# Tuning a minibinder against a head-to-tail stopper

A phenylalanine follows an asparagine and a proline in one loop of the head-to-tail stopper from Pseudoclavibacter, offering a binder an aromatic ring close to a hydrogen-bonding partner. The site also takes in this target's N-terminal segment, other loops and several strand residues. Every structure and effect described here is predicted, and nothing rests on binding measurements.

Target sequence: MSLHMPFAPGVVRLRAKTKTDPYSKAPVGEDWKNPDREVIAGAAVLTVNSTDPADPLRKRVISTKNLTLPPTADVVDTDRIEYGGKVYTIDGEIQRDTNPFTGDTLAATAILRGSNG

Starting minibinder, 81 residues: SEEEMRRETVEYIKEVLEDAKKYDGEFQFSVYAILHDMNKDAPHLALMKKMRELVRLIREKGEVITAKDLIEILEKVLAQN

The two are predicted to dock like this:
Amino acid sequence: MSLHMPFAPGVVRLRAKTKTDPYSKAPVGEDWKNPDREVIAGAAVLTVNSTDPADPLRKRVISTKNLTLPPTADVVDTDRIEYGGKVYTIDGEIQRDTNPFTGDTLAATAILRGSNG
Amino acid sequence: SEEEMRRETVEYIKEVLEDAKKYDGEFQFSVYAILHDMNKDAPHLALMKKMRELVRLIREKGEVITAKDLIEILEKVLAQN
Repeated sequence: MSLHMPFAPGVVRLRAKTKTDPYSKAPVGEDWKNPDREVIAGAAVLTVNSTDPADPLRKRVISTKNLTLPPTADVVDTDRIEYGGKVYTIDGEIQRDTNPFTGDTLAATAILRGSNG
Repeated sequence: SEEEMRRETVEYIKEVLEDAKKYDGEFQFSVYAILHDMNKDAPHLALMKKMRELVRLIREKGEVITAKDLIEILEKVLAQN
């Protein structure tokens, strides 16, 4: 057991509002001007550093952020995460892995990508 | 066997206790991350009586637990028969 996941206060889920066609009610786009905000209590953020294998001459360090959330957190792949004054996108899928012995899901996990990527 | 799993459970809880002792007592952990990590480390122990009691006591702290409180819970569970 390694207790690496410190509590991270101030993790906020951002969700674009949806514009709809007034007649068909079909979505017509995302509106990020004033996104819906939800503070996610109990989150943890861990920064993991690694060497960039694509740049052996420069020894560049790549930092990724691993996010752990309550299993019931209302977060989907298209949401963004605000933390530490920066906005991140979710890289890939949110994982809600189950315990194969109990069937329980104890967390939702995600990899965060910086706002410029 | 059940007796082997009981011994493994005690040994695992002792490992968590020793890891928690490396932190200042005021250090704060996410309860969800602790429970997630235990589930990944030892998913097969989740139904053991001591593990269920440990999880129950940790959850009673809410969403955040200090290292001091976690140590107290771990020691309490280890002392139970």

Each candidate is made from the working design, the best so far, and compared with it. Residues belong to the binder unless marked as the target's.

## 1. Lys40Gln + Pro43Arg

Is Lys40Gln + Pro43Arg good or bad for predicted binding?

Very bad. Pro43, in the third helix, rests on target Phe101 while its backbone hydrogen-bonds to target Asn99; Lys40 has no lasting partner. The candidate cannot be placed reliably. Losing proline's compact ring may be responsible, but the substitutions are not tested separately.

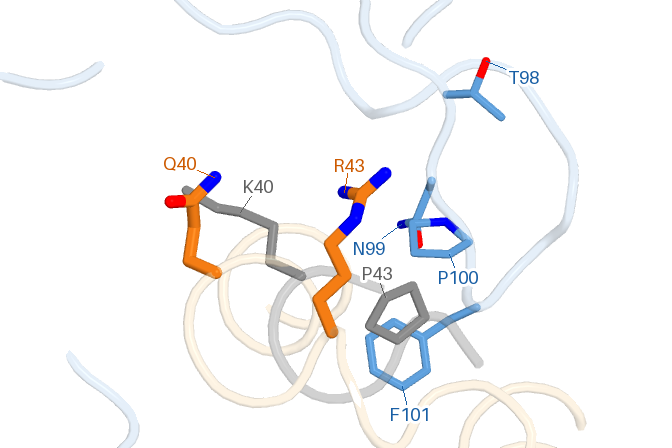
Pro43Arg + Lys40Gln near target Asn99, Pro100 and Phe101, with old side chains gray, new ones orange and target residues blue. Dashes in these pictures mark polar contacts in a single prediction; the text follows the consensus of the predictions, so the two can differ.

## 2. Asn39Gln

If Asn39Gln were the only difference from the working design, would predicted binding remain the same?

Yes, roughly. The longer amide, in the second helix, still touches target Asn99 and Leu106 but loses the hydrogen bond to that asparagine. This bond seems dispensable here. The working design keeps Asn39.

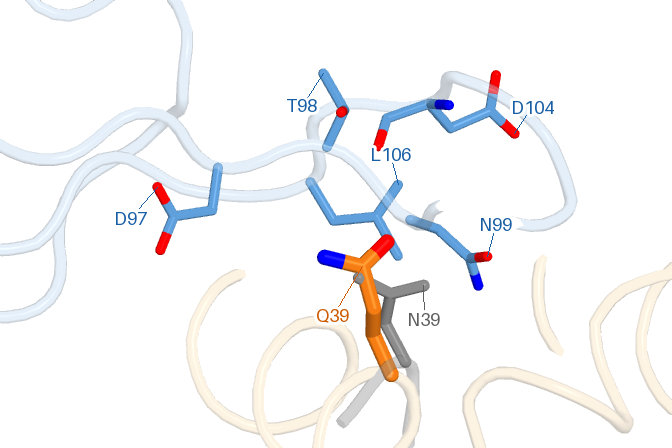
Asn39Gln among target Asp97, Asn99 and Leu106.

## 3. Tyr12Phe

Will Tyr12Phe let the modelled binder engage the target more strongly?

No, about as strongly, so Tyr12 stays. Either ring reaches from the first helix to target Met1, suggesting that the tyrosine hydroxyl adds little against this nonpolar side chain.

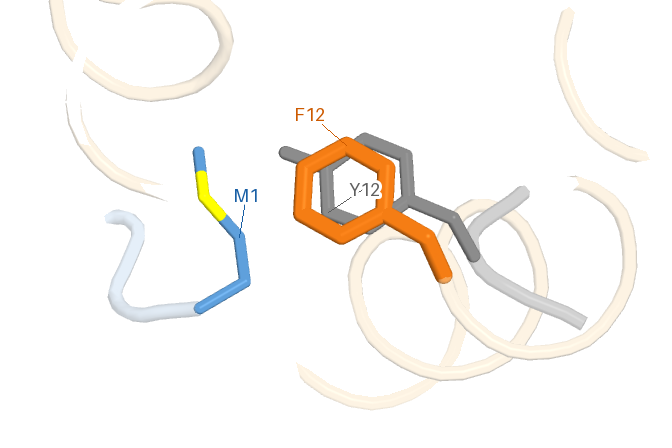
Tyr12Phe beside target Met1.

## 4. Val16Ile + Gly25Pro

Say we put Val16Ile + Gly25Pro into the binder. Gain, loss or no real change in predicted binding?

No real change, and neither is kept. Isoleucine preserves valine's hydrophobic contact with target Met1, and loop position 25 has no regular partner either way. A new hydrogen bond from Glu15 to the backbone of target Met1 brings no evident net benefit.

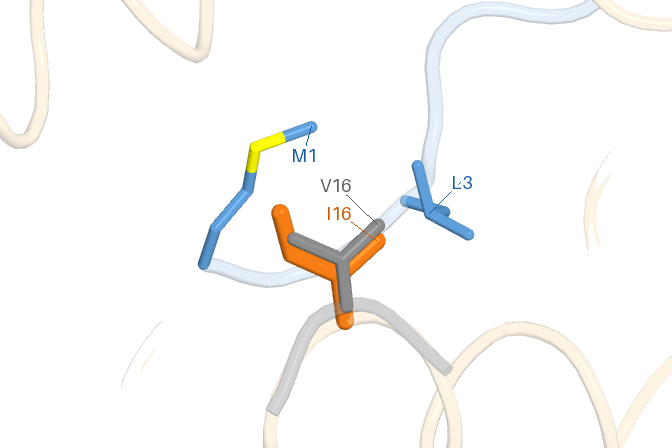
Val16Ile beside target Met1 and Leu3.

## 5. His36Glu

Does His36Glu leave predicted binding intact?

Yes, essentially untouched. Glutamate lies against the target's strand residues Ala107 and Thr109, as histidine does, and Lys40 gains a salt bridge to target Asp97. This second-helix position appears tolerant at this stage, but His36 stays.

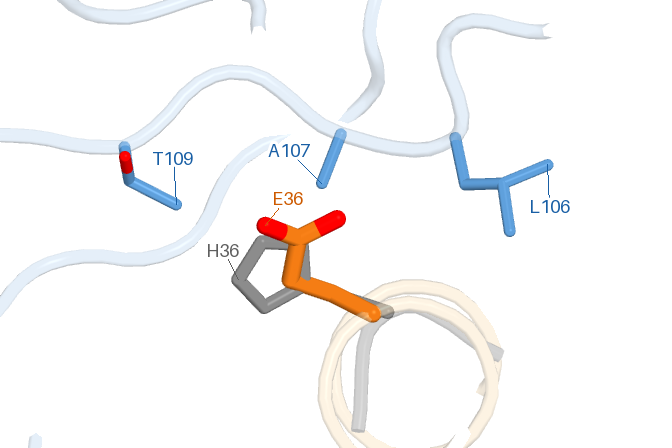
His36Glu near target Leu106, Ala107 and Thr109.

## 6. Ser30Lys + Leu47Ile

Good or bad for computed binding: Ser30Lys + Leu47Ile?

Bad, by a wide margin. Ser30, in the first strand, hydrogen-bonds to the backbone of target Gly42, and Leu47, in the third helix, meets target Thr102. No dependable arrangement emerges for the candidate. Lysine may not fit where serine approaches the backbone, though the branched isoleucine could also contribute.

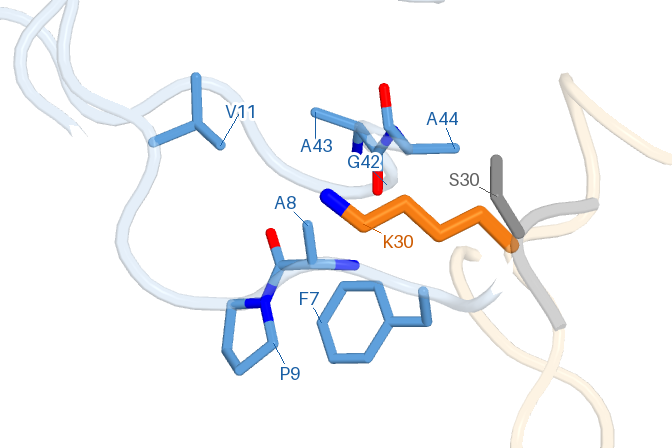
Ser30Lys overlaid on the earlier design's pose, near target Phe7, Gly42 and Ala44.

## 7. Met38Phe + Glu63Asp

With Met38Phe + Glu63Asp as the only differences, would binding remain the same?

No, it is predicted to increase, and both enter the working design. Position 38, in the second helix, gives up its contact with target Met1, while the shorter acid at loop position 63 still touches target Ala41. Gln28 now leans on target Phe7, and Tyr32 on target Leu69. The binder may be settling more snugly, but neither substitution can claim the credit alone.

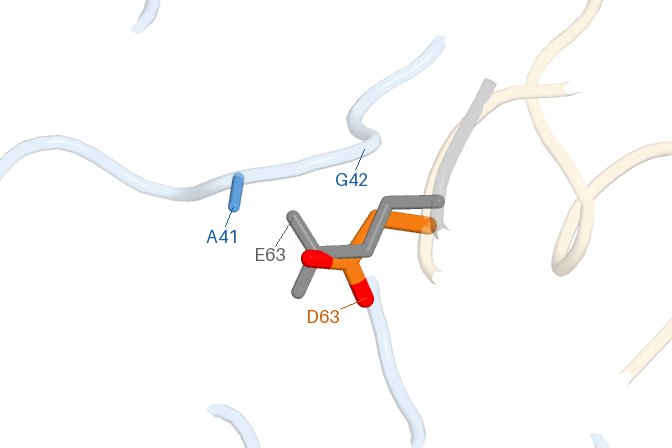
Glu63Asp beside target Ala41 and Gly42.

## 8. Asp19Met + Leu47Asn

Will Asp19Met + Leu47Asn make the binder hold the target more strongly?

No, far less strongly in the prediction, which leaves its placement uncertain. In the working design, Asp19 in the first helix touches target Leu3 and hydrogen-bonds to the backbone of target Ser2, a bond methionine is ill-suited to make. Asparagine also replaces a nonpolar contact with target Thr102. Either change could matter.

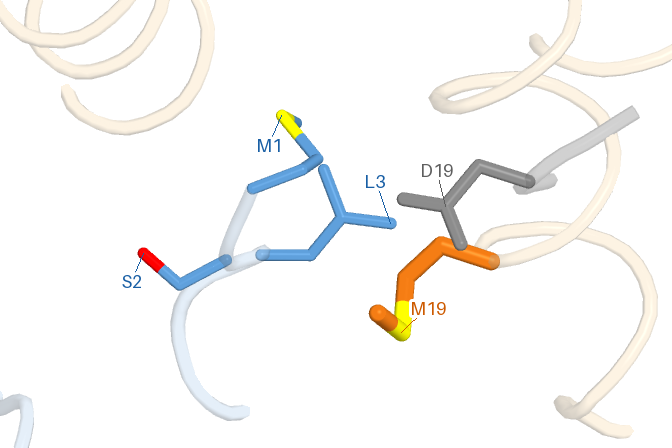
Asp19Met near target Met1, Ser2 and Leu3.

## 9. Ser30Met + Asn39Leu

Suppose the binder carries Ser30Met + Asn39Leu. Gain, loss or no real change?

A large predicted loss, with no convincing bound arrangement. Hydrophobic side chains replace polar ones that hydrogen-bond to target Gly42 and Asn99, respectively. Candidate 2 loses the latter bond harmlessly, so crowding at position 30 or leucine's shape and greasiness are likelier explanations.

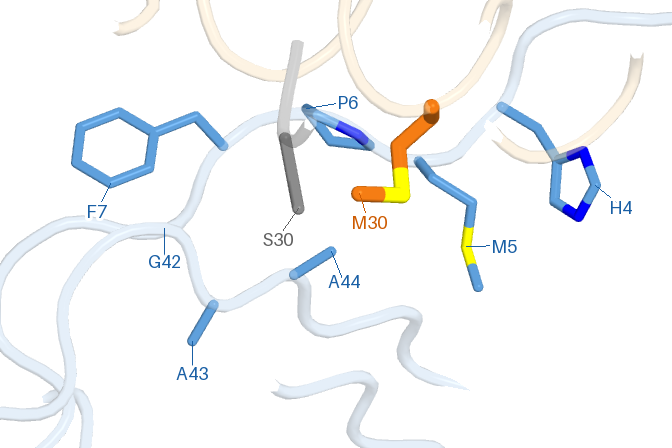
Ser30Met overlaid on the earlier design's pose, near target Met5, Phe7 and Gly42.

## 10. Leu35Gln + Asp63Asn

Does binding survive Leu35Gln + Asp63Asn intact?

No, predicted binding is severely impaired, and the new contacts cannot be assigned. Leu35, in the second helix, pairs with target Leu106, a hydrophobic match that glutamine would plausibly spoil. Removing the charge beside target Ala41 may contribute too.

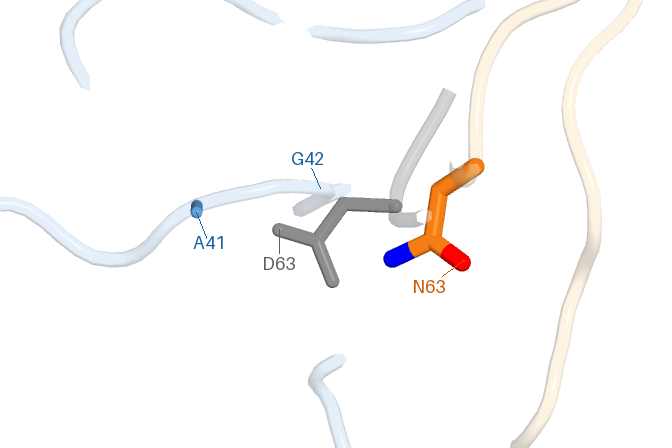
Asp63Asn overlaid on the earlier design's pose, beside target Ala41 and Gly42.

## 11. Gln28Glu + Ala33Val

Is Gln28Glu + Ala33Val good or bad for modelled binding?

Very bad, and the complex becomes ill-defined. Gln28, in the first strand, touches target Phe7 and pairs with it backbone to backbone; Ala33, in the second helix, sits against target Met5 and Thr68. The candidate adds negative charge at one spot and bulk at the other, and this comparison cannot separate them.

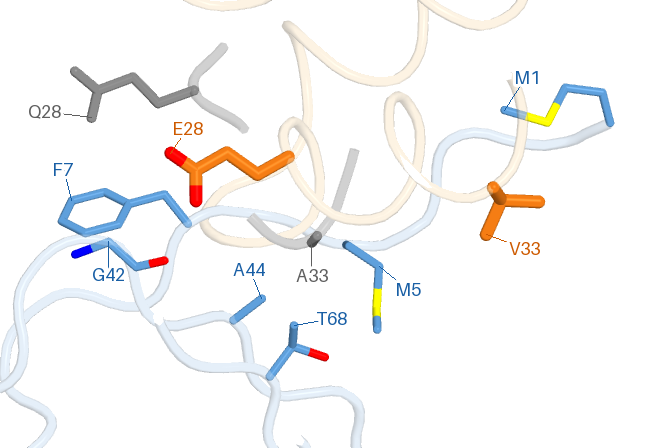
Ala33Val + Gln28Glu overlaid on the earlier design's pose, near target Met5, Phe7 and Thr68.

## 12. Gln28Arg

If Gln28Arg were the sole change, would predicted binding stay the same?

No, it would increase, and Arg28 joins the working design. Arginine keeps both the backbone hydrogen bond and the packing with target Phe7, so the contacts do not explain the gain. Its positive charge or longer side chain might help.

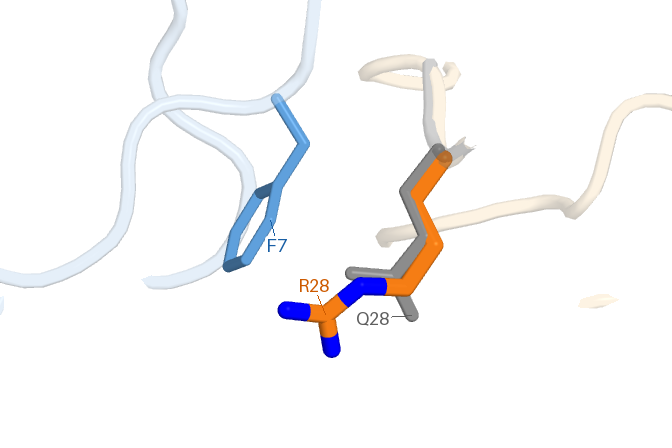
Gln28Arg beside target Phe7.

## 13. Asp37Ala + Arg59Asp

Will Asp37Ala + Arg59Asp strengthen the binder's predicted grip?

No, it greatly weakens it. Asp37, in the second helix, touches target His4 and hydrogen-bonds to its backbone; alanine meets target Met1 and Met5 instead. Position 59, in the fourth helix, loses a glancing contact with target Leu106. Ser30 gains a backbone bond to target Met5, but His36 and Asn39 lose the hydrogen bonds they now make to target Asp97 in the working design. That polar cluster may be worth more than the new contacts.

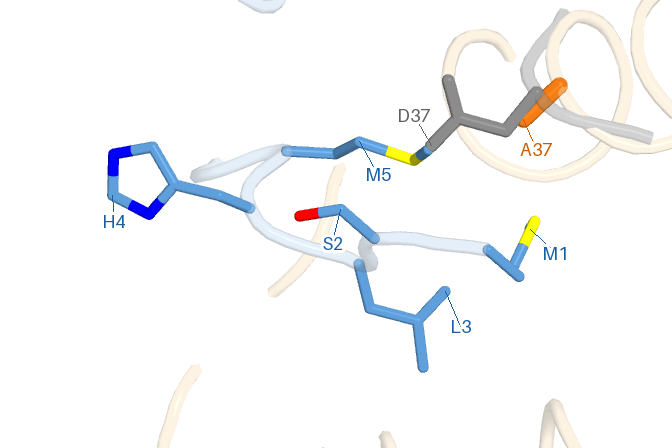
Asp37Ala near target Met1, His4 and Met5.

## 14. Phe27Lys

Say we introduce Phe27Lys. Gain, loss or no real change in computed binding?

Loss. Phe27, in a loop, lies against target Pro6, whereas lysine finds no stable partner. Aromatic rings pack well on proline, and a new contact between Arg59 and target Leu106 apparently does not compensate.

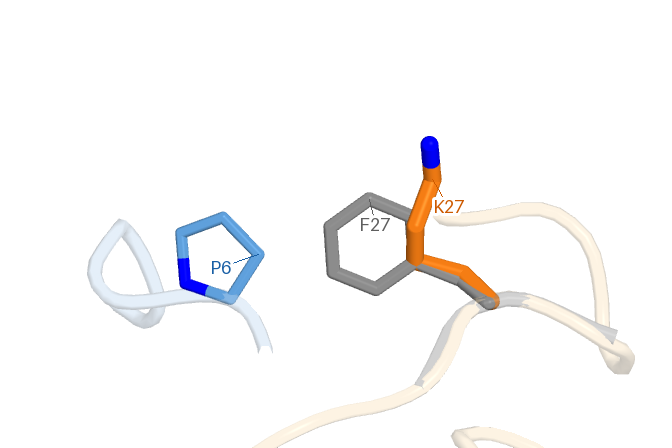
Phe27Lys beside target Pro6.

## 15. Leu47Asp + Val64Gln

Does Leu47Asp + Val64Gln leave predicted binding intact?

No, it impairs it heavily. Position 47 shifts from target Thr102 to target Phe101, while position 64, in the second strand, stays on target Phe7. Both rings now face polar side chains, probably a poor match. His36 and Asn39 gain contacts with target Ala107 and Leu106, respectively, but again lose their hydrogen bonds to target Asp97.

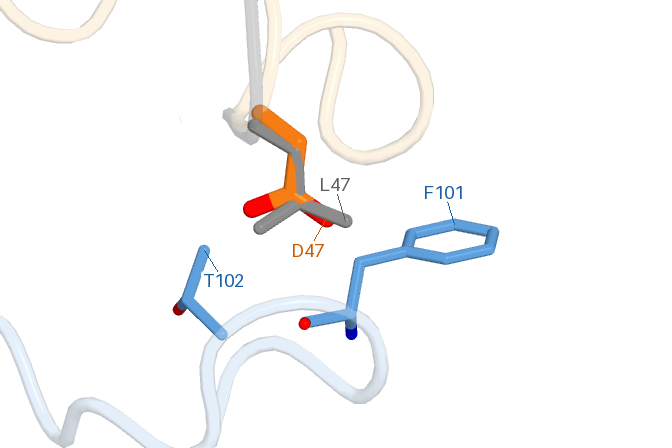
Leu47Asp beside target Phe101 and Thr102.

## 16. Asp19Glu

Good or bad for predicted binding: Asp19Glu?

Bad. Both acids touch target Leu3, so the contacts offer no explanation. With the charge unchanged, the longer, more flexible side chain may simply suit the target's N-terminal segment less well.

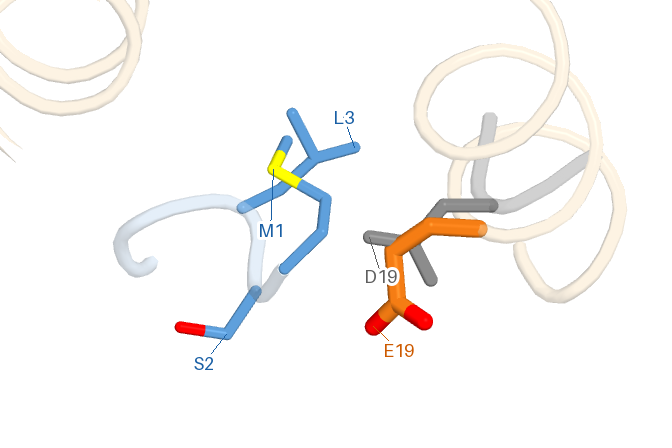
Asp19Glu near target Met1, Ser2 and Leu3.

## 17. Ala33Val + Ala46Phe

If Ala33Val + Ala46Phe were the only differences, would binding remain the same?

No, it is predicted to increase, and both are carried forward. Ala46, in the third helix, only grazes target Asn99 and Thr102, whereas phenylalanine packs against target Asn99 and Leu106. Val33 keeps target Thr68 but loses target Met5.

Nearby, Asn39 gains packing with target Leu106 and loses it with target Asp97, Pro43 reaches target Pro100, Leu47 moves from target Thr102 to target Phe101, and His36 leaves target Thr109. The new ring plausibly fills spare room, though its effect is not isolated. Valine's acceptability here casts suspicion on Glu28 in candidate 11.

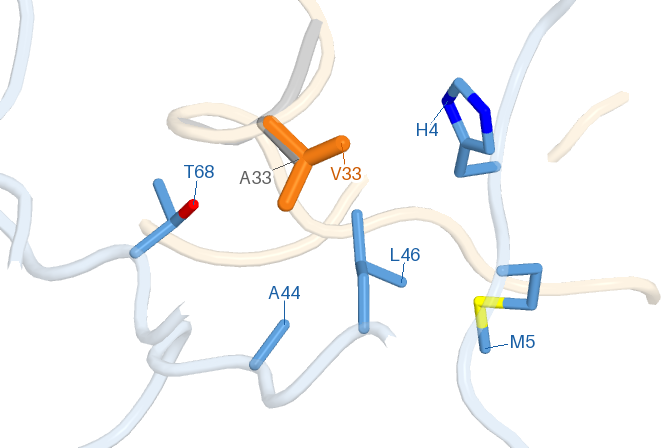
Ala33Val near target Met5, Ala44 and Thr68.

## 18. Tyr32Leu + Asp63Lys

Will Tyr32Leu + Asp63Lys let the binder engage the target more strongly?

No, far less strongly as modelled, with no trustworthy placement. Tyr32, in the second helix, spans target Gly42, Leu69, Pro70 and Pro71, a surface leucine may be too small to cover. The charge reversal beside target Ala41 is another possible cause.

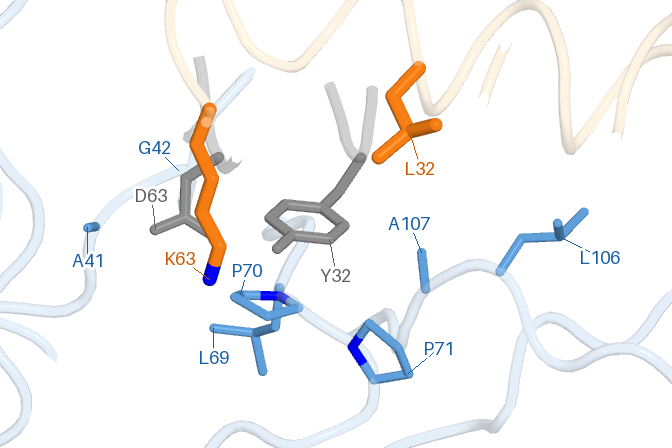
Tyr32Leu + Asp63Lys overlaid on the earlier design's pose, near target Ala41, Gly42, Pro70 and Pro71.

## 19. Asn39Met + Phe46Leu

Suppose we make Asn39Met + Phe46Leu. Gain, loss or no real change in predicted binding?

A large loss. Met39 still touches target Asn99, but lacks asparagine's hydrogen bonds to target Asp97 and Asn99 and its contact with target Leu106. Leu46 merely brushes the surface that phenylalanine covers. His36 lets go of target Asp97, and Pro43 of target Pro100, while contacts with target Thr109 and Thr102 return. Lost polar bonds and looser packing may both contribute.

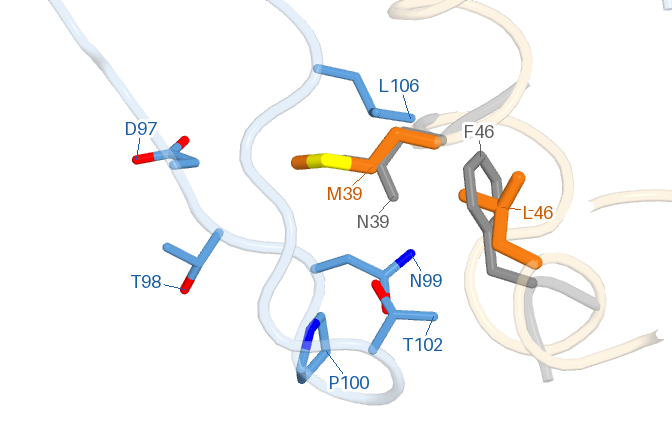
Asn39Met + Phe46Leu among target Asp97, Asn99 and Leu106.

## What this target wants from a binder

The best design is candidate 17, which carries Gln28Arg + Ala33Val + Met38Phe + Ala46Phe + Glu63Asp. It is predicted to bind far better than the starting design, with a confidently modelled interface.

Final sequence: SEEEMRRETVEYIKEVLEDAKKYDGEFRFSVYVILHDFNKDAPHLFLMKKMRELVRLIREKGDVITAKDLIEILEKVLAQN

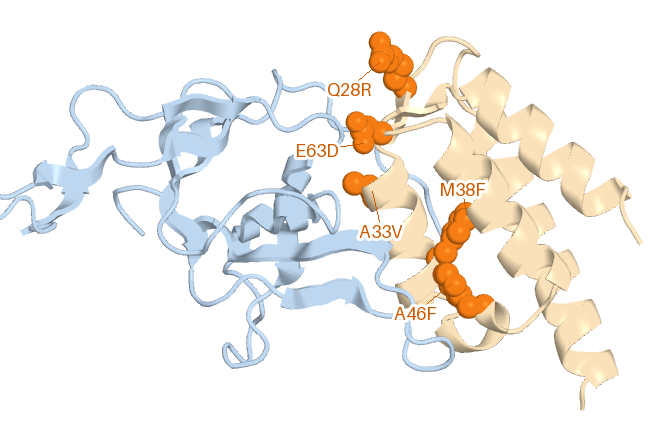
The final complex, with the target pale blue, the binder pale orange and side chains that differ from the start as orange spheres.

Around the target's Phe101 loop and Leu106, the predictions favor nonpolar packing from Leu35, Pro43, Phe46 and Leu47. Beside these they favor polar side chains: His36 and Asn39 hydrogen-bond to target Asp97, and Arg59 forms a salt bridge with target Asp104.

Near target Ala41 and Gly42, they favor a small hydrogen-bonding Ser30, a broad aromatic Tyr32 and an acidic Asp63. Like most of the preferences above, these come from paired substitutions, so individual contributions remain uncertain.

Single substitutions give firmer guidance along the target's N-terminal segment, favoring aspartate over glutamate at 19, phenylalanine over lysine at 27 and arginine over glutamine at 28, although Arg28 has no steady target contact in the final model. Position 12 accepts either tyrosine or phenylalanine.

The predictions argue against long side chains at 30, hydrophobic ones at 39, smaller replacements for the rings at 32 and 46, and polar or charged residues at the packing positions 27, 35, 43 and 47.